# Mutating a minibinder against a Janibacter RNA methyltransferase

The target is an RNA methyltransferase from Janibacter, or possibly one domain of it.

Target sequence: MAYDEVLARRIRQLLADQPGTTERAMFGGLGFMVEGHLAVAAGSRGALMVRADETDGAHPLLAPMQMRGRTMSGWYETAAGAEIADDVLAELVEMALRRVATLPPKG

Its binding site spans strands and loops, where methionines and aromatic side chains form a hydrophobic surface alongside positively charged arginines and a lysine. The binder is a helical, 66-residue miniprotein that faces this site with helices 1 and 3.

Starting binder sequence: PTAEELIETAAGFTADQAAKLDRRSRRRVMRNMRRFARRNPRADIDDYQVAYDDLVNRELRRMARR

Computed backbone of the complex, before any changes:
Amino acid sequence: MAYDEVLARRIRQLLADQPGTTERAMFGGLGFMVEGHLAVAAGSRGALMVRADETDGAHPLLAPMQMRGRTMSGWYETAAGAEIADDVLAELVEMALRRVATLPPKG
Amino acid sequence: PTAEELIETAAGFTADQAAKLDRRSRRRVMRNMRRFARRNPRADIDDYQVAYDDLVNRELRRMARR
């Protein structure tokens, strides 16, 4: 199983009323695109990847995403295996929606 | 950002999957990403992430078949 299906279902429900949401298998997980921009992704073992501005990214449950010693600016993740309460998950998804809303229109 | 910077950023997101590629497959992915960049001058990081991930997975499937 490449990603946490329970986490993905929880994200899908939070985005049910968000126009322009699509899903795509990406990065070994499941990415949620909002109007063509990647907003959040469900990784294996319950890790959540969140696109956010720097202020929101300072959230206590998030750490800057790093790959091969490189900080991925604008991208954050929860600890692997962290259990995320429903209200916290909603907060993190809202951060991503705020970030994507500031991006240039695609197309 | 330059095309090379966008490719490097996209590669960071798919690094765990890409580490499974052999040398020839990795070179093919990079050649195709440079072609993608030339053909898509208006593409953004979201487009690069999709393209890179798709290419890596395609090569992994090819390697798994022999």

All structures and effects on binding here come from computation, not measurement. Each trial mutates the working design, meaning the best so far, and is compared with it.

## 1. T14G

Q: Binder T14, in helix 1, only grazes target F27. What happens when T14G removes its side chain?

A: The variant is predicted to bind more tightly and becomes the working design. G14 still hardly meets target F27, but binder Q17 and D53 now pack against that ring, while binder V50 loses target M26. Removing the threonine may let its neighbours settle around the ring.

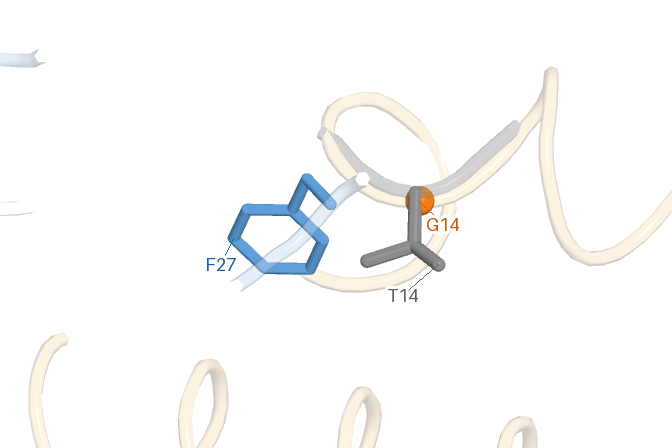
T14G beside target F27, with the old side chain in gray, the new residue in orange and the target in blue. Each close-up shows one of several predicted models, with close polar atoms joined by dashes; the description keeps to bonds found in a majority of the models.

## 2. Q49R

Q: In helix 3, binder Q49 rests against target F27. How does Q49R fare?

A: It is predicted to weaken binding greatly and is dropped. R49 reaches target W75 as well as F27, and binder Y52 also meets F27. The added contact probably cannot repay the cost of placing a charge among hydrophobic side chains.

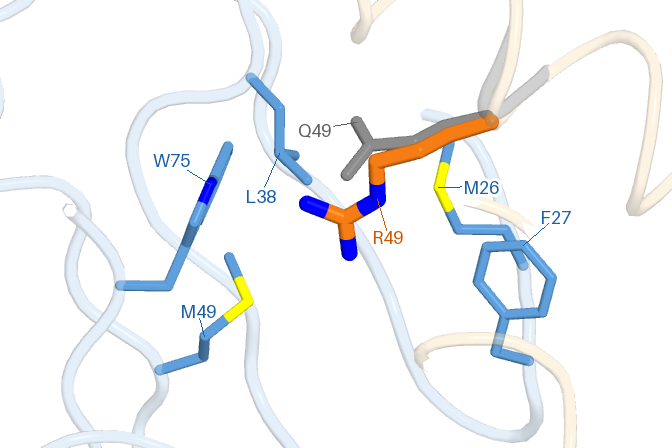
Q49R among target M26, F27, L38, M49 and W75.

## 3. E5I+Q17Y

Q: In helix 1, binder E5 has no lasting target contact, while Q17 lies against target F27. What does E5I+Q17Y do?

A: The pair is predicted to be harmful and is not kept. I5 likewise finds no steady partner, and Y17 touches target F27 and G28. A rigid ring may fit poorly beside this loop, but the effects of the mutations cannot be separated.

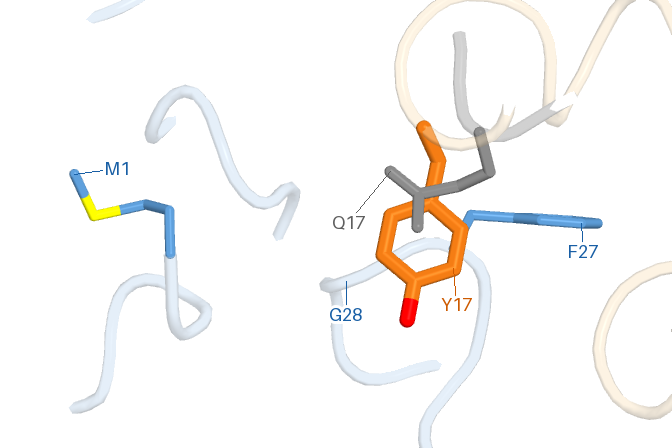
Q17Y near target M1, F27 and G28.

## 4. D46H

Q: Binder D46, in helix 3, forms a salt bridge with target R51, packs against H37, and hydrogen-bonds to H37 and the L38 backbone. What follows from D46H?

A: This variant is predicted to bind far more weakly, so the working design stands. The binder adopts a different pose, with H46 against target M67 and R68. Histidine, larger and without a negative charge, probably cannot sustain the polar network that holds helix 3 in place.

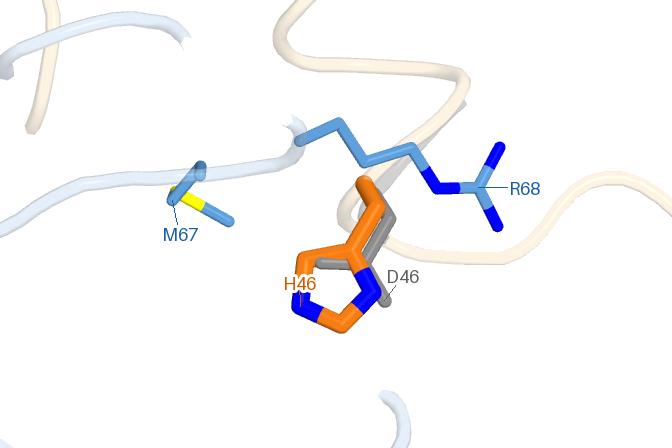
D46H near target M67 and R68, with the old binder overlaid on the new pose.

## 5. D53T

Q: Further along helix 3, binder D53 touches target M26 and F27 and hydrogen-bonds to the F27 backbone. What is the effect of D53T?

A: The mutation is predicted to be very harmful, and D53 stays. T53 keeps only the contact with target M26. Threonine's hydroxyl sits closer to the helix than aspartate's oxygens do, so it may be unable to reach the target backbone.

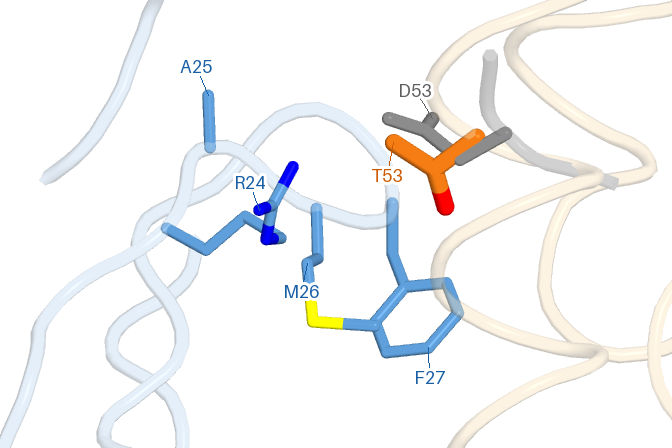
D53T beside target R24, A25, M26 and F27.

## 6. E8Q+F13L

Q: In helix 1, binder E8 has a backbone hydrogen bond with target R70, and binder F13 nestles among target F27, M49, M65, M72 and W75. How does E8Q+F13L compare?

A: It is predicted to bind much more weakly and is set aside. Q8 only brushes target M67, R68 and R70, while L13 loses target M49 and M72. Leucine probably underfills the hydrophobic pocket, although losing a negative charge near the target's arginines may also matter.

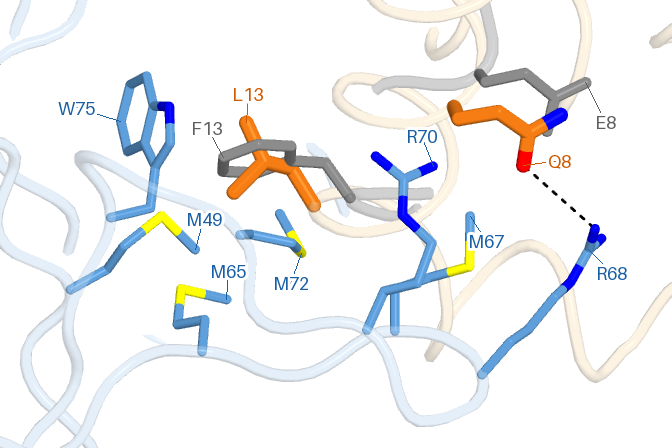
E8Q+F13L with target M49, M65, M67, R68, R70, M72 and W75.

## 7. T9D+D46Y

Q: Binder T9, in helix 1, contacts target M72, while binder D46 engages target H37, L38 and R51. What comes of T9D+D46Y?

A: Together they are predicted to weaken binding severely, and neither is kept. No reliable pose emerges, so the new contacts are unknown. Tyrosine may disrupt the aspartate's polar network, and a charge beside methionine may add to the cost.

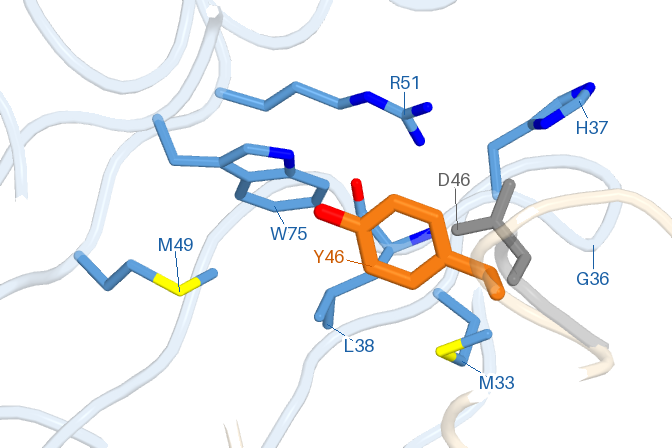
D46Y overlaid on the earlier pose, near target H37, L38 and R51.

## 8. Q17L

Q: Binder Q17 leans on target F27. What happens with Q17L?

A: Leucine is predicted to be very harmful here, so glutamine remains. The binder cannot be placed with confidence, leaving no contacts to explain the result. Perhaps leucine's branched, nonpolar end fits less well than the slimmer glutamine.

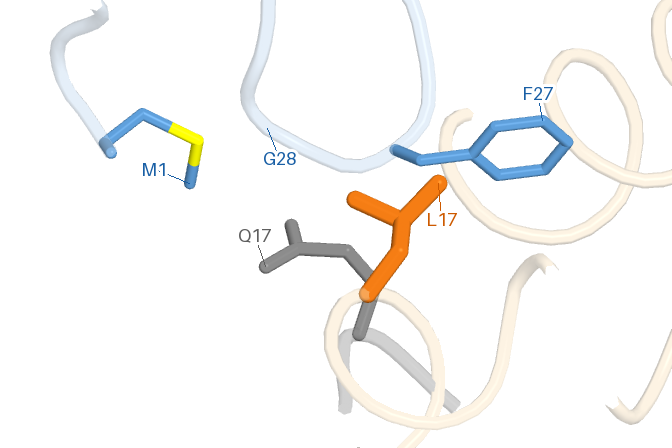
Q17L overlaid on the earlier pose, beside target M1, F27 and G28.

## 9. T9I+A15Q

Q: Along helix 1, binder T9 meets target M72 and binder A15 meets target R68. How does T9I+A15Q affect binding?

A: The variant is predicted to bind far more weakly and is discarded. The pose shifts, I9 lies against target M67, and Q15 has no stable contact. Either larger side chain could unseat the helix, and this trial cannot tell them apart.

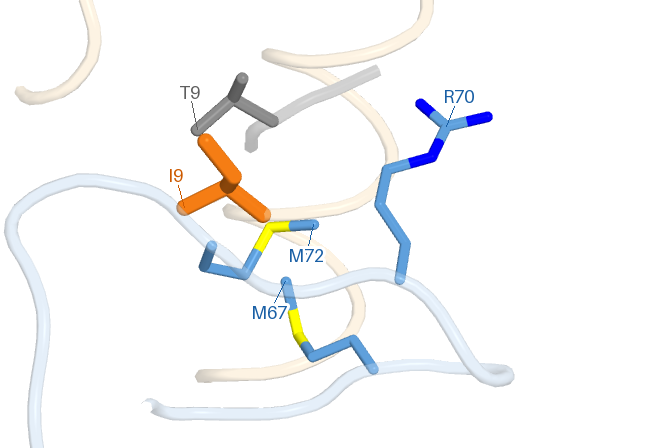
T9I near target M67, R70 and M72.

## 10. D46S+D53N

Q: Binder D46 bonds with target H37, L38 and R51, and binder D53 with the backbone of target F27. What does D46S+D53N bring?

A: The combination is predicted to be highly harmful, and both aspartates stay. The model gives no dependable pose. Serine and asparagine are polar but neutral, which suggests that charge or exact hydrogen-bond geometry matters at one or both positions.

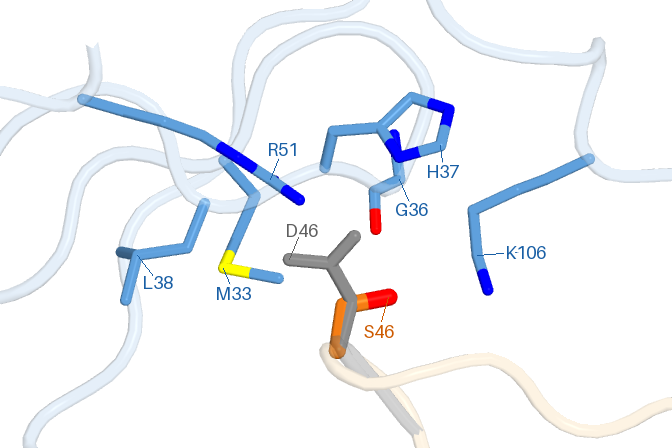
D46S overlaid on the earlier pose, near target H37, L38, R51 and K106.

## 11. V50I

Q: Binder V50, in helix 3, sits against target R24. What does the extra carbon of V50I do?

A: It is predicted to be harmless, leaving binding about the same, and the working design keeps valine. I50 touches the same target arginine, so the added bulk apparently finds nothing new to grip.

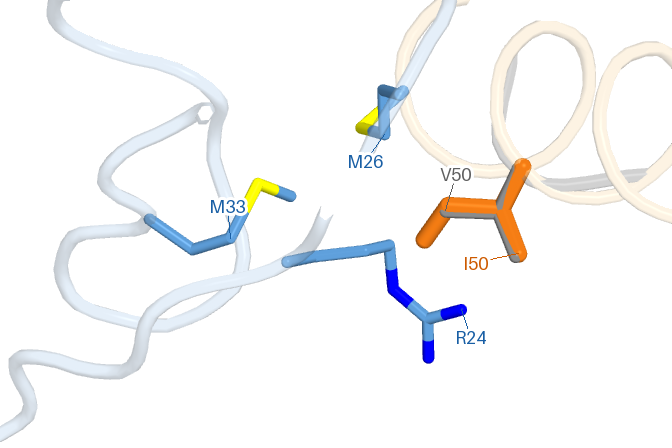
V50I beside target R24, M26 and M33.

## 12. D46N

Q: Binder D46 pairs with target R51 and hydrogen-bonds to H37 and the L38 backbone. How does D46N, similar in shape but uncharged, fare?

A: It is predicted to weaken binding sharply and is not adopted. The binder docks differently, with N46 only skimming target M67, R68 and R70. Since size hardly changes, the carboxylate itself seems important, offering both a negative charge and oxygens that accept hydrogen bonds.

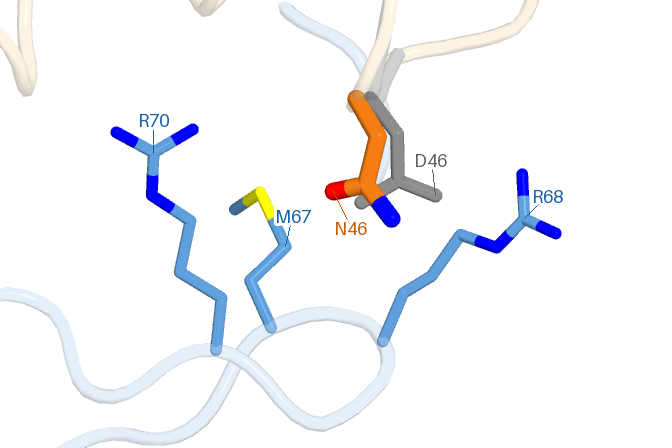
D46N near target M67, R68 and R70, with the old binder overlaid on the new pose.

## 13. Q49L

Q: Binder Q49 packs against target F27. What is the result of Q49L?

A: The mutation is predicted to strengthen binding and joins the working design. L49 contacts target F27 and W75. Arginine reaches the same rings in trial 2, so the benefit probably comes from meeting them with a nonpolar side chain, which sheds water easily.

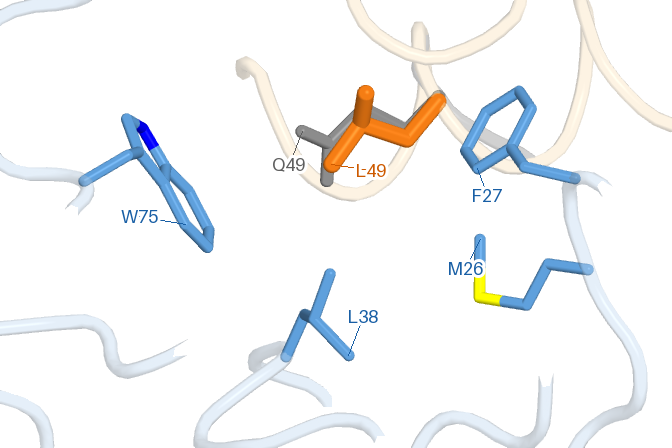
Q49L among target M26, F27, L38 and W75.

## 14. G12L+F13W

Q: In helix 1, binder G12 scarcely reaches target M67, R68 and M72, while binder F13 lies among target F27, M65, M72 and W75. What does G12L+F13W do?

A: The pair is predicted to be helpful, and both mutations are carried forward. L12 packs against target R68, R70 and M72, and W13 adds target L38 and M67 to its contacts. Target R68 gains a backbone hydrogen bond with binder A15 and a salt bridge with binder D16, while binder T9 leaves target M72. Fuller packing is the likely reason, though neither mutation can be credited alone.

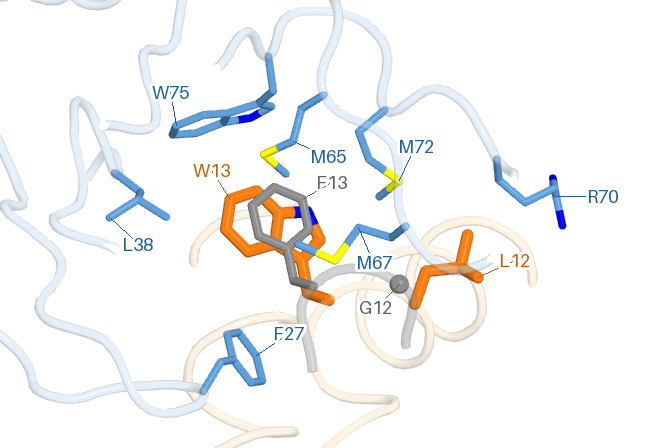
G12L+F13W with target F27, L38, M65, M67, R70, M72 and W75.

## 15. Q17M

Q: Binder Q17 still rests on target F27. How does Q17M compare?

A: Predicted binding is essentially unchanged, and glutamine is retained. M17 keeps the ring contact, while binder D16 loses a salt bridge with target R45. Flexible methionine may mimic glutamine better than leucine or tyrosine does, although those trials use an earlier working design.

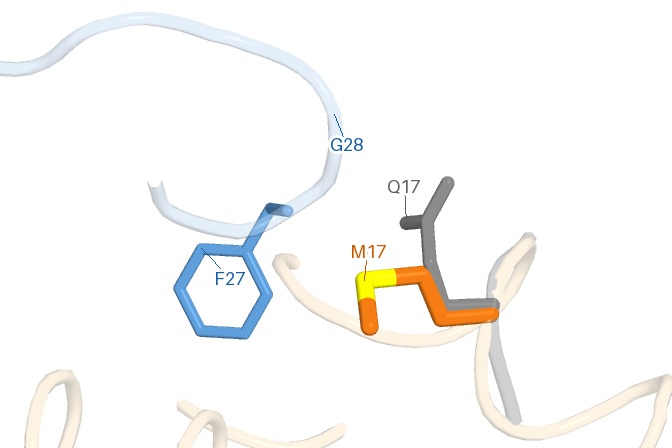
Q17M beside target F27 and G28.

## 16. L12I

Q: Binder L12 lies against target R68, R70 and M72. What happens when L12I moves its branch point?

A: The swap is predicted to be harmless but brings no gain, so leucine stays. I12 trades target R68 for M67, and the salt bridge from binder D16 to target R45 disappears. This patch seems to accept either hydrophobic shape.

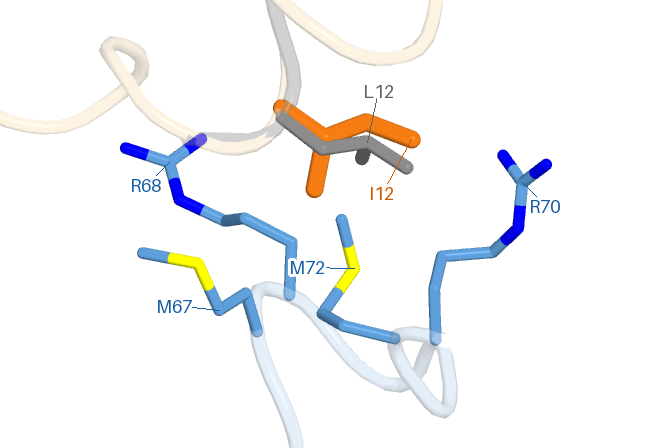
L12I among target M67, R68, R70 and M72.

## 17. W13Y

Q: Binder W13 is surrounded by target F27, L38, M65, M67, M72 and W75. What is the effect of W13Y?

A: The variant is predicted to bind much more weakly, and tryptophan remains. Y13 gains a hydrogen bond to target W75 but loses L38 and M67. The new bond apparently cannot make up for a less completely filled pocket.

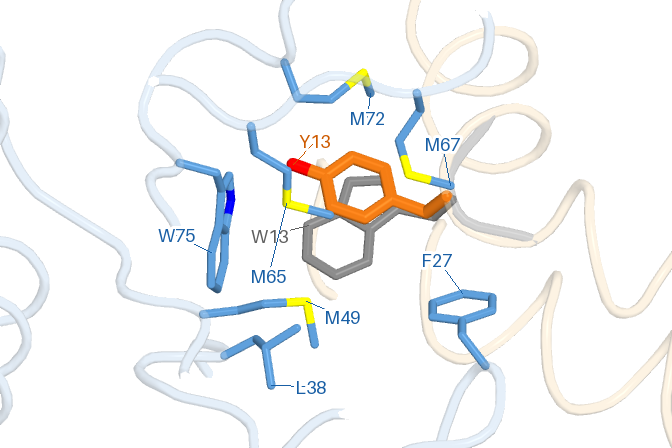
W13Y with target F27, L38, M49, M65, M67, M72 and W75.

## The final design

The best design carries G12L+F13W+T14G+Q49L. It is predicted to bind far more tightly than the start, with a confidently modelled interface.

Final binder sequence: PTAEELIETAALWGADQAAKLDRRSRRRVMRNMRRFARRNPRADIDDYLVAYDDLVNRELRRMARR

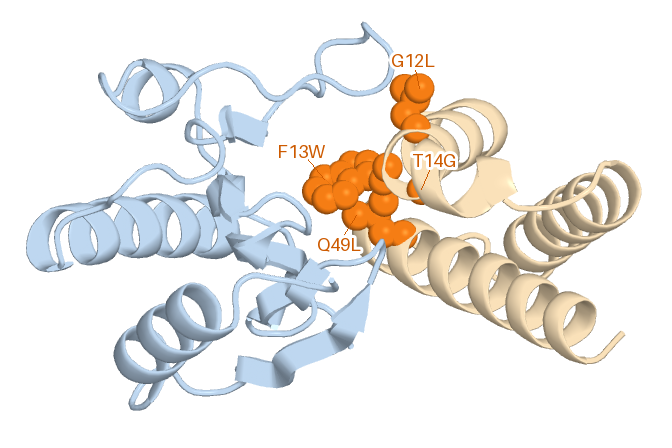
The final complex, with the target in pale blue, the binder in pale orange and side chains that differ from the start as orange spheres.

## What this target wants from a binder

On helix 1, the predictions favor a large aromatic side chain at binder position 13, with tryptophan filling the methionine-rich pocket and leucine or isoleucine beside it at 12. Around target F27, they favor glycine over threonine at binder position 14, flexible glutamine or methionine at 17, and nonpolar leucine at 49 on helix 3.

The favored polar anchors are binder D46, facing target H37, L38 and R51, and binder D53, facing the backbone of target F27. The model also pairs binder D16 with target R45 and R68, and binder D44 and D47 with target K106, though no trial mutates them. Binder position 50 accepts valine or isoleucine.

The predictions argue against replacing either anchoring aspartate, shrinking the residue at 13, or placing arginine at 49 or leucine at 17. They favor added contact where the side chain's shape and polarity match the surface it meets.